Q: The target is a lipoprotein from Gammaproteobacteria: MYKTALVMIIGILGCSKAFAATELQLQQKRVMQFCANASLPLLVAGTTYANTSDNGRPEKERLAILKNSVASSTAYKMASPGVQIAMMSVVEDIADPKELALHQKEVRRLGASYLSDSGVTWASKTVSPFTAWCNFNRLES

The starting nanobody, numbered sequentially along its chain, is: QLQLVESGGGLVQAGGSMRLSCAASRNTIFNPIGWHRQAPGKQRELVAKIRLGSTDYADSVKGRFTISRDNTKNTVYLQMNSLKVEDTAVYYCAATRHDGDFDYWGQGTQVTVSS

Predicted structure:
């Protein structure tokens, strides 16, 4: 009787733990999905920006195109003002001409046959601080 | 290109306070920012660093110096309290794009602490 009652109590407590862990896991999933969705326009725009830098456009014009691409995305339009500011901070980092020049030097060194992979890698490194910030703050909007 | 400009240096008596400013030419919310100093004949040393979610300080300034950031002004501050003569140095603001070597440097501002 005592051992049977103890097993039931432990089972109830274990069920409550599982329920709380499930709710935390669901929040984490919502946060991860939001942060991935907010990161996507930055990743796409950054990859495109890196791949078109050799096309001879003035940097000011290319920056404006990059800003407009991000600003017209659904993820940006639906984001909170704080997330919008953070997204535009990433755009400024993507467009930094010192960093772009370093990336293009590395692409030439590696032989550039895999340009889309190198652009994705560079964009991912540039966007990752935003994604980490978004997840760390548990943002869902 | 990211530009950094330090200001706020000058002469102060020991025990006094001073605030340094590092104005950035664009938003640096995702750039780690560090204050460094170089005293005559010594190597440059990291004094304080601010990045998302954390601040770090050299042991020699911990509890006396405070680094802070105002992203609406693109400015990072170093509040220096209880200044000592050994705090005399040229103070540099520096930034990195990632948690790595600092690649963007200001011109420096002189801080002189007199006894």
């Amino acid at each position: 009787m005592y051992k049977t009652a103890l097993v039931m109590i432990i089972g109830i407590l274990g069920c409550s733990k599982a329920f709380a862990a499930t709710e935390l896991q669901l929040q984490q999933k919502r946060v991860m999905q939001f942060c991935a969705n907010a990161s996507l326009p930055l990743l796409v725009a950054g990859t495109t920006y890196a791949n078109t830098s050799d096309n001879g456009r003035p940097e000011k014009e290319r920056l404006a195109i990059l800003k407009n691409s991000v600003a017209s995305s659904t993820a940006y339009k639906m984001a909170s003002p704080g997330v919008q500011i953070a997204m535009m901070s990433v755009v400024e980092d993507i467009a930094d001409p010192k960093e772009l020049a370093l990336h293009q030097k590395e692409v030439r060194r590696l032989g550039a046959s895999y340009l889309s992979d190198s652009g994705v890698t560079w964009a991912s490194k540039t966007v990752s601080p935003f994604t980490a910030w978004c997840n760390f703050n548990r943002l869902e909007s | 290109q990211l530009q950094l400009v330090e200001s706020g240096g000058g002469l102060v008596q020991a025990g006094g306070s001073m605030r340094l400013s590092c104005a950035a030419s664009r938003n640096t919310i995702f750039n780690p920012i560090g204050w460094h100093r170089q005293a005559p004949g010594k190597q440059r040393e990291l004094v304080a660093k601010i990045r998302l979610g954390s601040t770090d300080y050299a042991d020699s300034v911990k509890g006396r110096f405070t680094i802070s950031r105002d992203n609406t002004k693109n400015t990072v501050y170093l509040q220096m309290n209880s200044l000592k003569v050994e705090d005399t140095a040229v103070y540099y603001c520096a930034a990195t794009r990632h948690d790595g070597d600092f690649d963007y440097w200001g011109q420096g501002t002189q801080v002189t602490v007199s006894s």

A: All structures and outcomes here are computed predictions, plausible but untested by experiment.

Q: What does Asn27Asp + Asn31Leu + Arg97Tyr + His98Arg do to the binder? On the target, Asn27 contacts Ser89, Asn31 grazes Asp93, Arg97 bonds to Asp93, Glu99 and Thr126, and His98 rests on Lys125.

A: It is predicted to weaken binding. No reliable pose emerges, though removing a positive charge beside the target's acids may contribute.

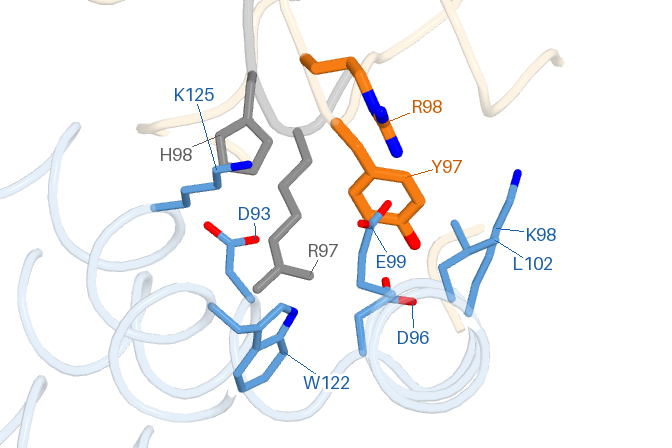
Arg97Tyr and His98Arg overlaid on the earlier pose, with old side chains gray, new ones orange, and target residues, including Asp93, Glu99 and Lys125, blue. Throughout, dashed lines are the polar contacts of just the one model drawn; the description keeps to bonds found in a majority of the models.

Q: And Arg26Asn + Ile29Leu + Phe30Met + Arg97Ala? Besides Arg97's bonds, this involves Arg26's salt bridges to target Asp93 and Asp96, Ile29's faint touch on Ser89, and Phe30's seat among target Ala86, Val90, Pro129, Phe130 and Trp133.

A: The modelled interface deteriorates. The binder's placement is uncertain, and no single substitution can be blamed.

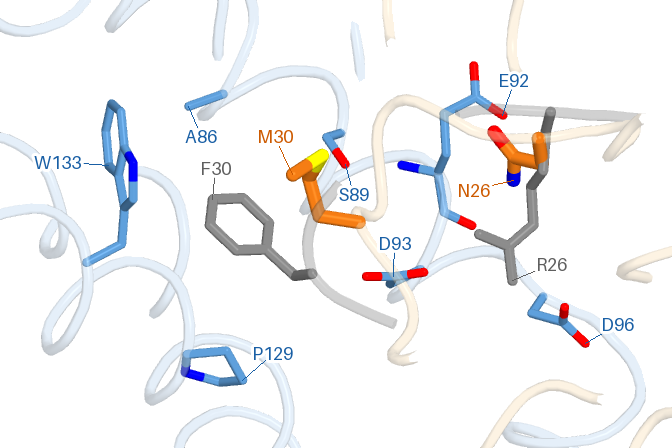
Phe30Met and Arg26Asn overlaid on the earlier pose, near target Asp93, Asp96 and Trp133.

Q: What about Asp103Thr? The aspartate makes a backbone hydrogen bond to target Lys98 and lies near Glu99.

A: The modelled interface improves, and this becomes the working design. Threonine keeps the backbone bond and hydrogen-bonds to Glu99. Relieving repulsion between two acids probably outweighs the losses, which include binder Arg97's salt bridge to Glu99.

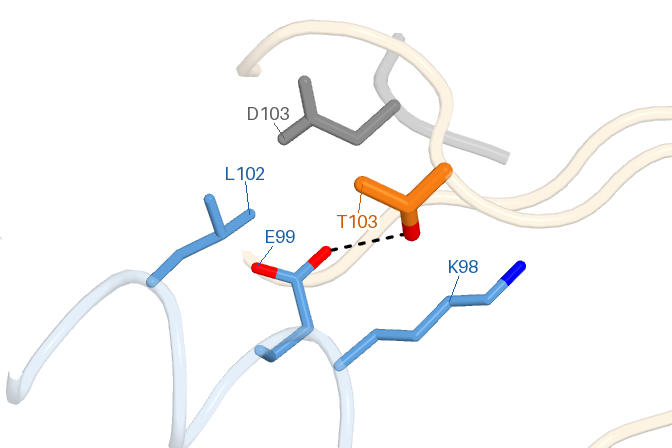
Asp103Thr with target Lys98, Glu99 and Leu102.

Q: Leu52, in the binder's CDR2 loop, leans on target Trp133. How does Leu52Phe fare?

A: This variant is expected to be a much weaker binder. It has no dependable pose, so contacts cannot explain the drop.

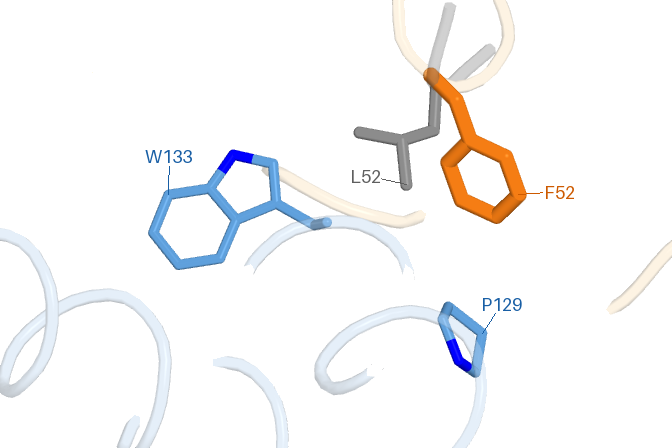
Leu52Phe overlaid on the earlier pose, beside target Pro129 and Trp133.

Q: What about Arg26Lys, where the CDR1 arginine touches target Glu92 and pairs with Asp93 and Asp96?

A: It is predicted to be deleterious. Lysine still touches Glu92 but makes neither salt bridge. Charge alone seems insufficient, perhaps because arginine's broad guanidinium group spans neighboring acids better.

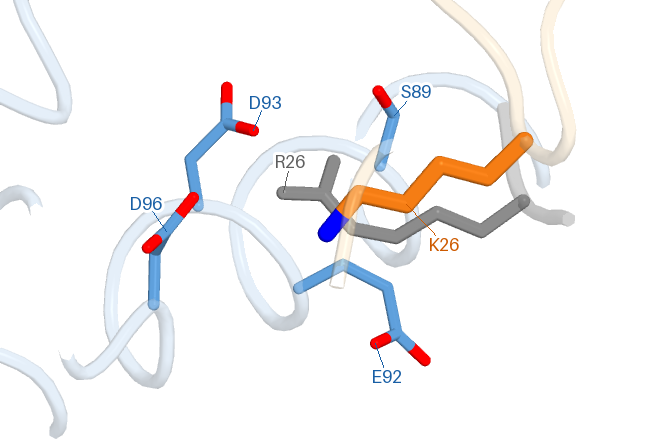
Arg26Lys with target Glu92, Asp93 and Asp96.

Q: And Asn31Tyr + Leu52Phe + Thr96Ser + Thr103Tyr? On the target, Asn31 skims Asp93, Leu52 meets Trp133, Thr96 grazes Glu99, and Thr103 bonds to Lys98 and Glu99.

A: The combination is predicted to weaken binding. Tyr31 hydrogen-bonds to target Asp93 and Phe52 covers Ala132, Trp133 and Phe136, while Ser96 has no lasting contact. However, Tyr103 loses threonine's hydrogen bonds and binder Tyr104 releases target Asp96, which may outweigh the gains.

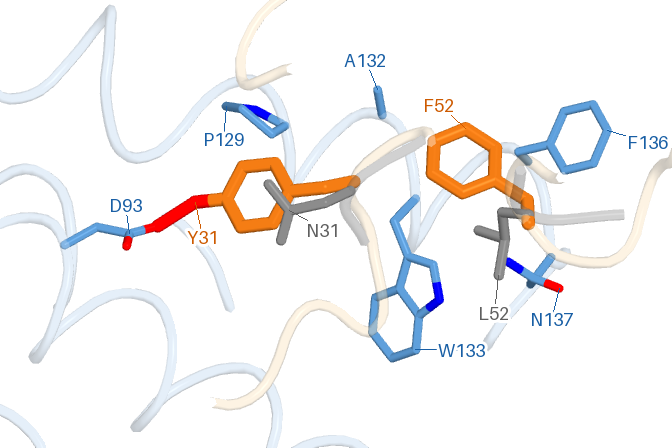
Leu52Phe and Asn31Tyr near target Asp93, Trp133 and Phe136, with the old binder overlaid on the new pose.

Q: Binder Thr28 only brushes target Ser89. What does Thr28Leu do?

A: It is predicted to be neutral and is not kept. Leucine finds no steady partner, suggesting that this position contributes little.

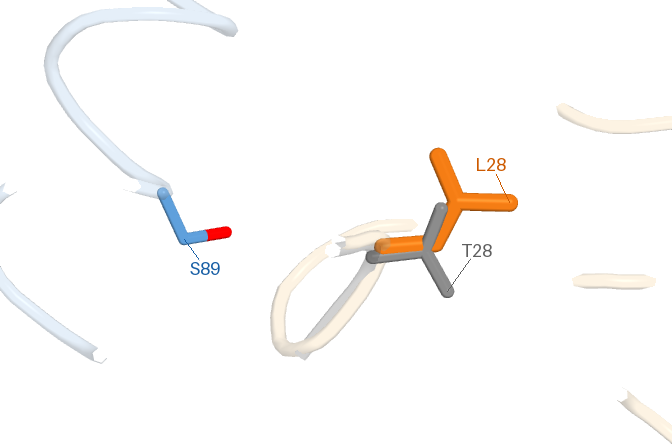
Thr28Leu with target Ser89.

Q: Its neighbor Ile29 rests against target Ala86. What about Ile29Ser?

A: The modelled interface deteriorates. Serine meets target Trp133 instead, binder Arg26 trades its Asp96 salt bridge for one with Glu92, and binder Thr103 loses its backbone bond. The smaller side chain may let the binder shift.

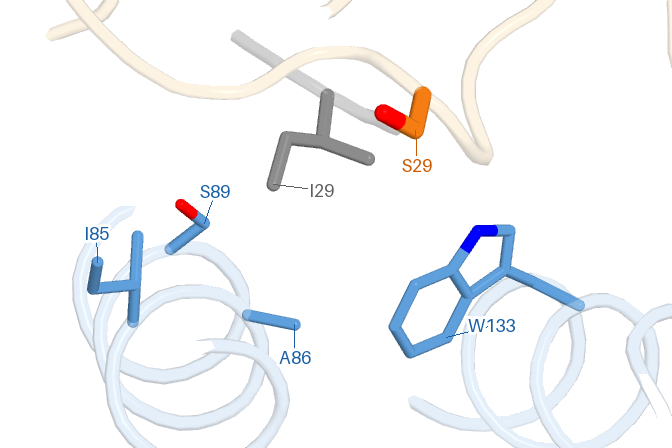
Ile29Ser with target Ala86, Ser89 and Trp133.

Q: How about Phe30Ile + Tyr104Glu? Phe30 occupies the target's hydrophobic patch, while Tyr104 hydrogen-bonds to target Asp96 and lies against Lys98.

A: A far weaker binder is expected. No trustworthy pose results, but losing both rings and placing an acid near Asp96 could each hurt.

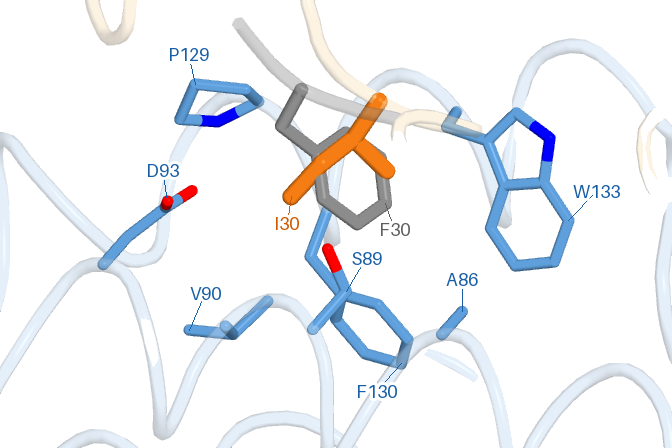
Phe30Ile with target Val90, Phe130 and Trp133.

Q: And Arg26Phe, replacing the arginine that bridges target Asp93 and Asp96?

A: It is predicted to be strongly deleterious. The pose is unresolved; presumably a nonpolar ring cannot satisfy those acids.

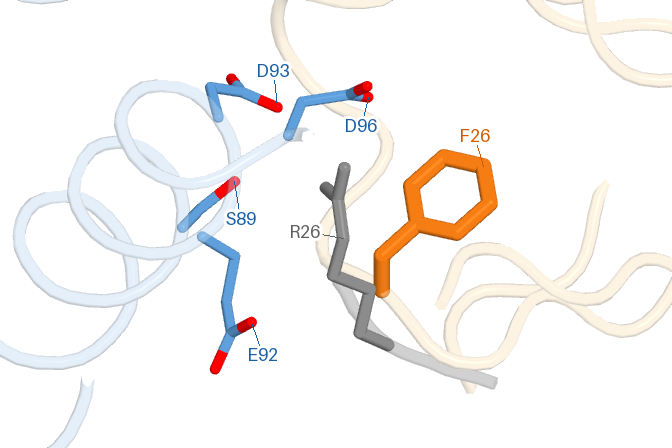
Arg26Phe overlaid on the earlier pose, near target Glu92, Asp93 and Asp96.

Q: What does Thr103Tyr do alone, given threonine's bonds to target Lys98 and Glu99?

A: Binding is predicted to weaken. The binder cannot be placed reliably, but tyrosine may be too long to reproduce those bonds.

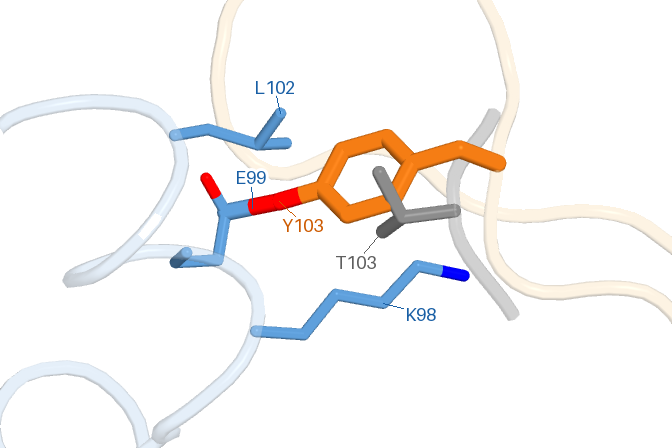
Thr103Tyr with target Lys98, Glu99 and Leu102.

Q: And Phe30Ile alone, in the patch around target Val90 and Trp133?

A: The modelled interface deteriorates. Isoleucine keeps much of the patch but misses target Ala86 and Pro129. Binder Thr103 also loses its hydrogen bonds and Arg26 its bridge to Asp96, suggesting that the ring helps seat the whole binder.

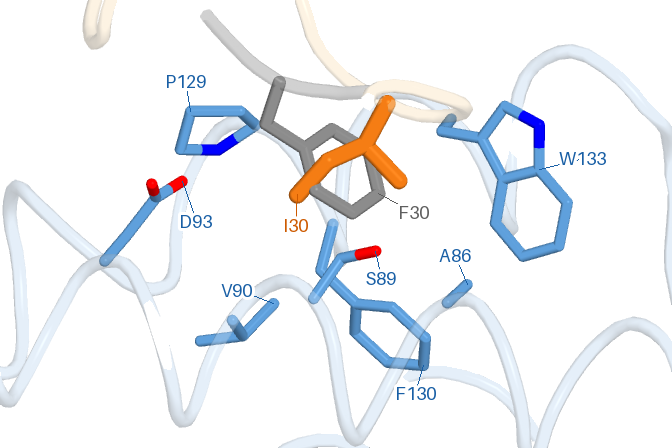
Phe30Ile with target Ala86, Pro129 and Trp133.

Q: What about Arg26Gly + Asn27Glu + Arg97Tyr + Tyr104Val? Both arginines pair with target Asp93, Asn27 touches target Ser89, and Tyr104 bonds to target Asp96.

A: This is predicted to weaken binding greatly. No clear pose appears. Removing positive charges while adding an acid probably suits this acidic surface poorly.

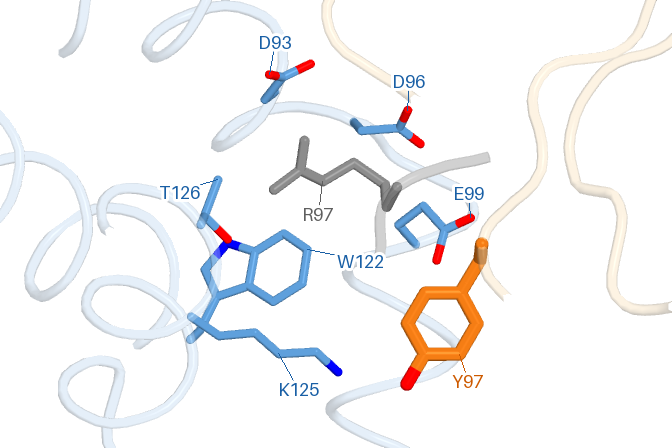
Arg97Tyr overlaid on the earlier pose, near target Asp93, Glu99 and Thr126.

Q: And Phe30Val + Thr96Ser + Arg97Thr + Tyr104Asp? On the target, the old residues respectively fill the hydrophobic patch, graze Glu99, pair with Asp93 and bond to Asp96.

A: The modelled interface is about as good, and the working design stays. Val30 keeps part of the patch, and Ser96 has no stable contact. Thr97 hydrogen-bonds to target Glu99, and Asp104 pairs with target Lys98 despite nearby acids. These new bonds may offset the losses.

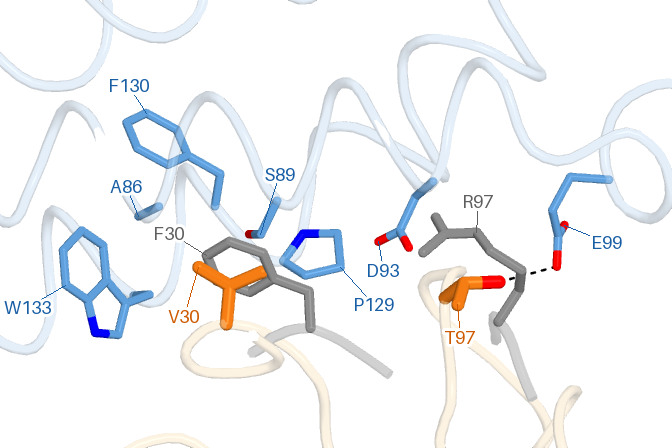
Phe30Val and Arg97Thr with target Asp93, Glu99 and Trp133.

Q: What about Asn31Tyr + Ile33Lys + Gly53Asp + His98Phe? Asn31 scarcely reaches target Asp93, Ile33 and Gly53 have no regular partners, and His98 contacts target Lys125.

A: The set is predicted to strengthen binding and joins the working design. Tyr31 lies against target Asp93 and hydrogen-bonds to Asp96, while Phe98 meets target Trp122 and Lys125. Lys33 and Asp53 make no steady contact, so the rings are plausible contributors, though neither is tested alone.

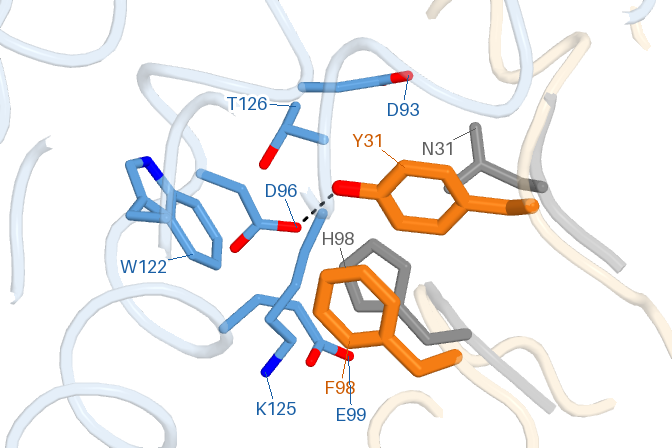
His98Phe and Asn31Tyr with target Asp93, Asp96, Trp122 and Lys125.

Q: How does Leu52Phe + Thr96Ser fare here, with Leu52 against target Trp133 and Thr96 just reaching target Glu99?

A: A stronger binder is expected, and both substitutions are kept. Phe52 spreads over target Ala132, Trp133 and Phe136, binder Asp53 also reaches Phe136, and Ser96 still grazes Glu99. Broader hydrophobic contact may help, but Leu52Phe alone is strongly deleterious in the earlier prediction, so any benefit seems to depend on Ser96 or the intervening substitutions.

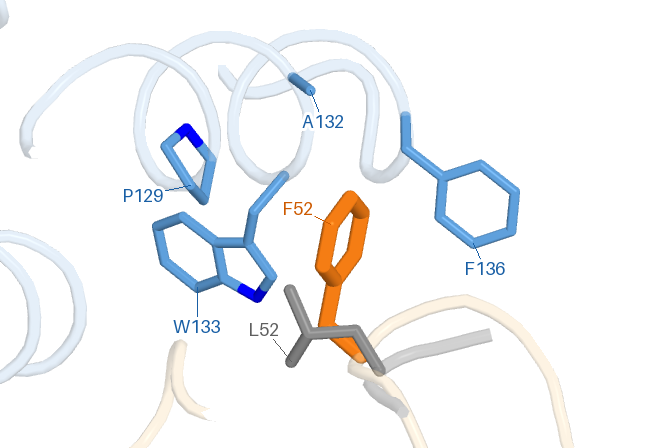
Leu52Phe with target Ala132, Trp133 and Phe136.

Q: And Phe98Arg + Tyr104Arg in CDR3? Phe98 rests on target Lys125, and Tyr104 on target Asp96 and Lys98.

A: The modelled interface deteriorates sharply. Arg98 merely brushes target Leu102. Arg104 pairs with Asp96 but sits near the positive Lys98, and binder Arg97 loses a backbone bond to target Glu99. Lost packing and repulsion may both matter.

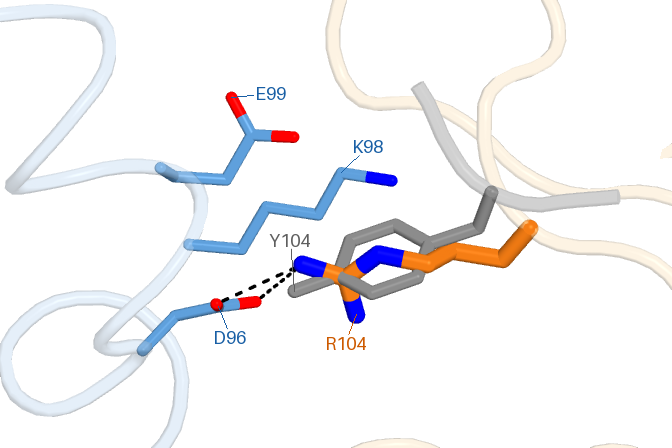
Tyr104Arg with target Asp96, Lys98 and Glu99.

Q: What about Pro32Phe, at a CDR1 position without consistent target contact?

A: It is predicted to be beneficial and is kept. Phe32 makes no steady contact either. Binder Thr103 gains target Leu102, while some contacts with target Ser89 and Phe136 disappear. These changes do not explain the gain, though replacing proline might let the loop settle differently.

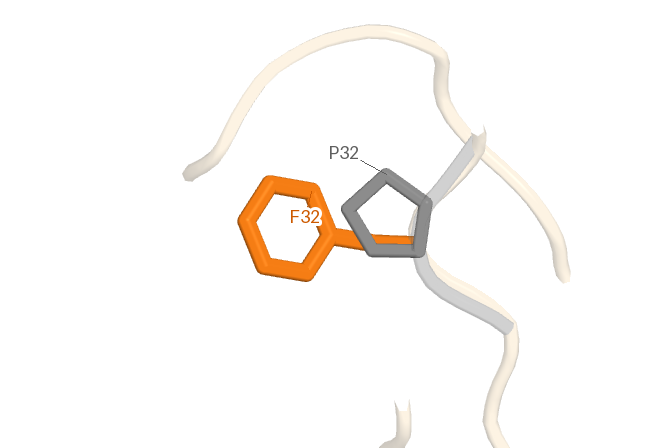
Pro32Phe, with no target residue close enough to draw.

Q: Which design comes out best overall?

A: The one carrying Asn31Tyr + Pro32Phe + Ile33Lys + Leu52Phe + Gly53Asp + Thr96Ser + His98Phe + Asp103Thr, expected to be a much stronger binder than the start: QLQLVESGGGLVQAGGSMRLSCAASRNTIFYFKGWHRQAPGKQRELVAKIRFDSTDYADSVKGRFTISRDNTKNTVYLQMNSLKVEDTAVYYCAASRFDGDFTYWGQGTQVTVSS

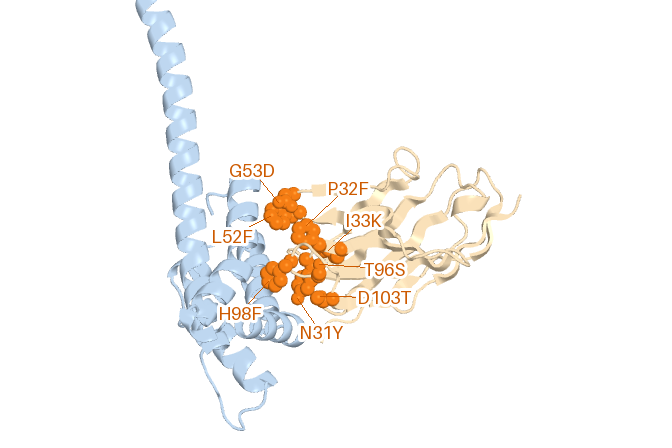
The final complex, with the target pale blue, the binder pale orange, and side chains differing from the start as orange spheres.

Q: What does this target want from a binder?

A: The predictions favor well-placed partners for the target's acidic stretch of Glu92, Asp93, Asp96 and Glu99: arginine at binder positions 26 and 97, tyrosine at 31 and 104, and a small, uncharged threonine at 103. They also favor hydrophobic cover, with binder Phe30 and Phe52 around target Trp133, and binder Phe98 against target Trp122 and Lys125.

Context matters. Phe52 fares well only in some company, positions 30, 97 and 104 tolerate one joint replacement, and Phe32 helps without steady contact.

The predictions argue against replacing Arg26, even with lysine, shrinking Ile29 to serine, putting aspartate or tyrosine at 103, or placing arginines at both 98 and 104, where the target has lysines of its own.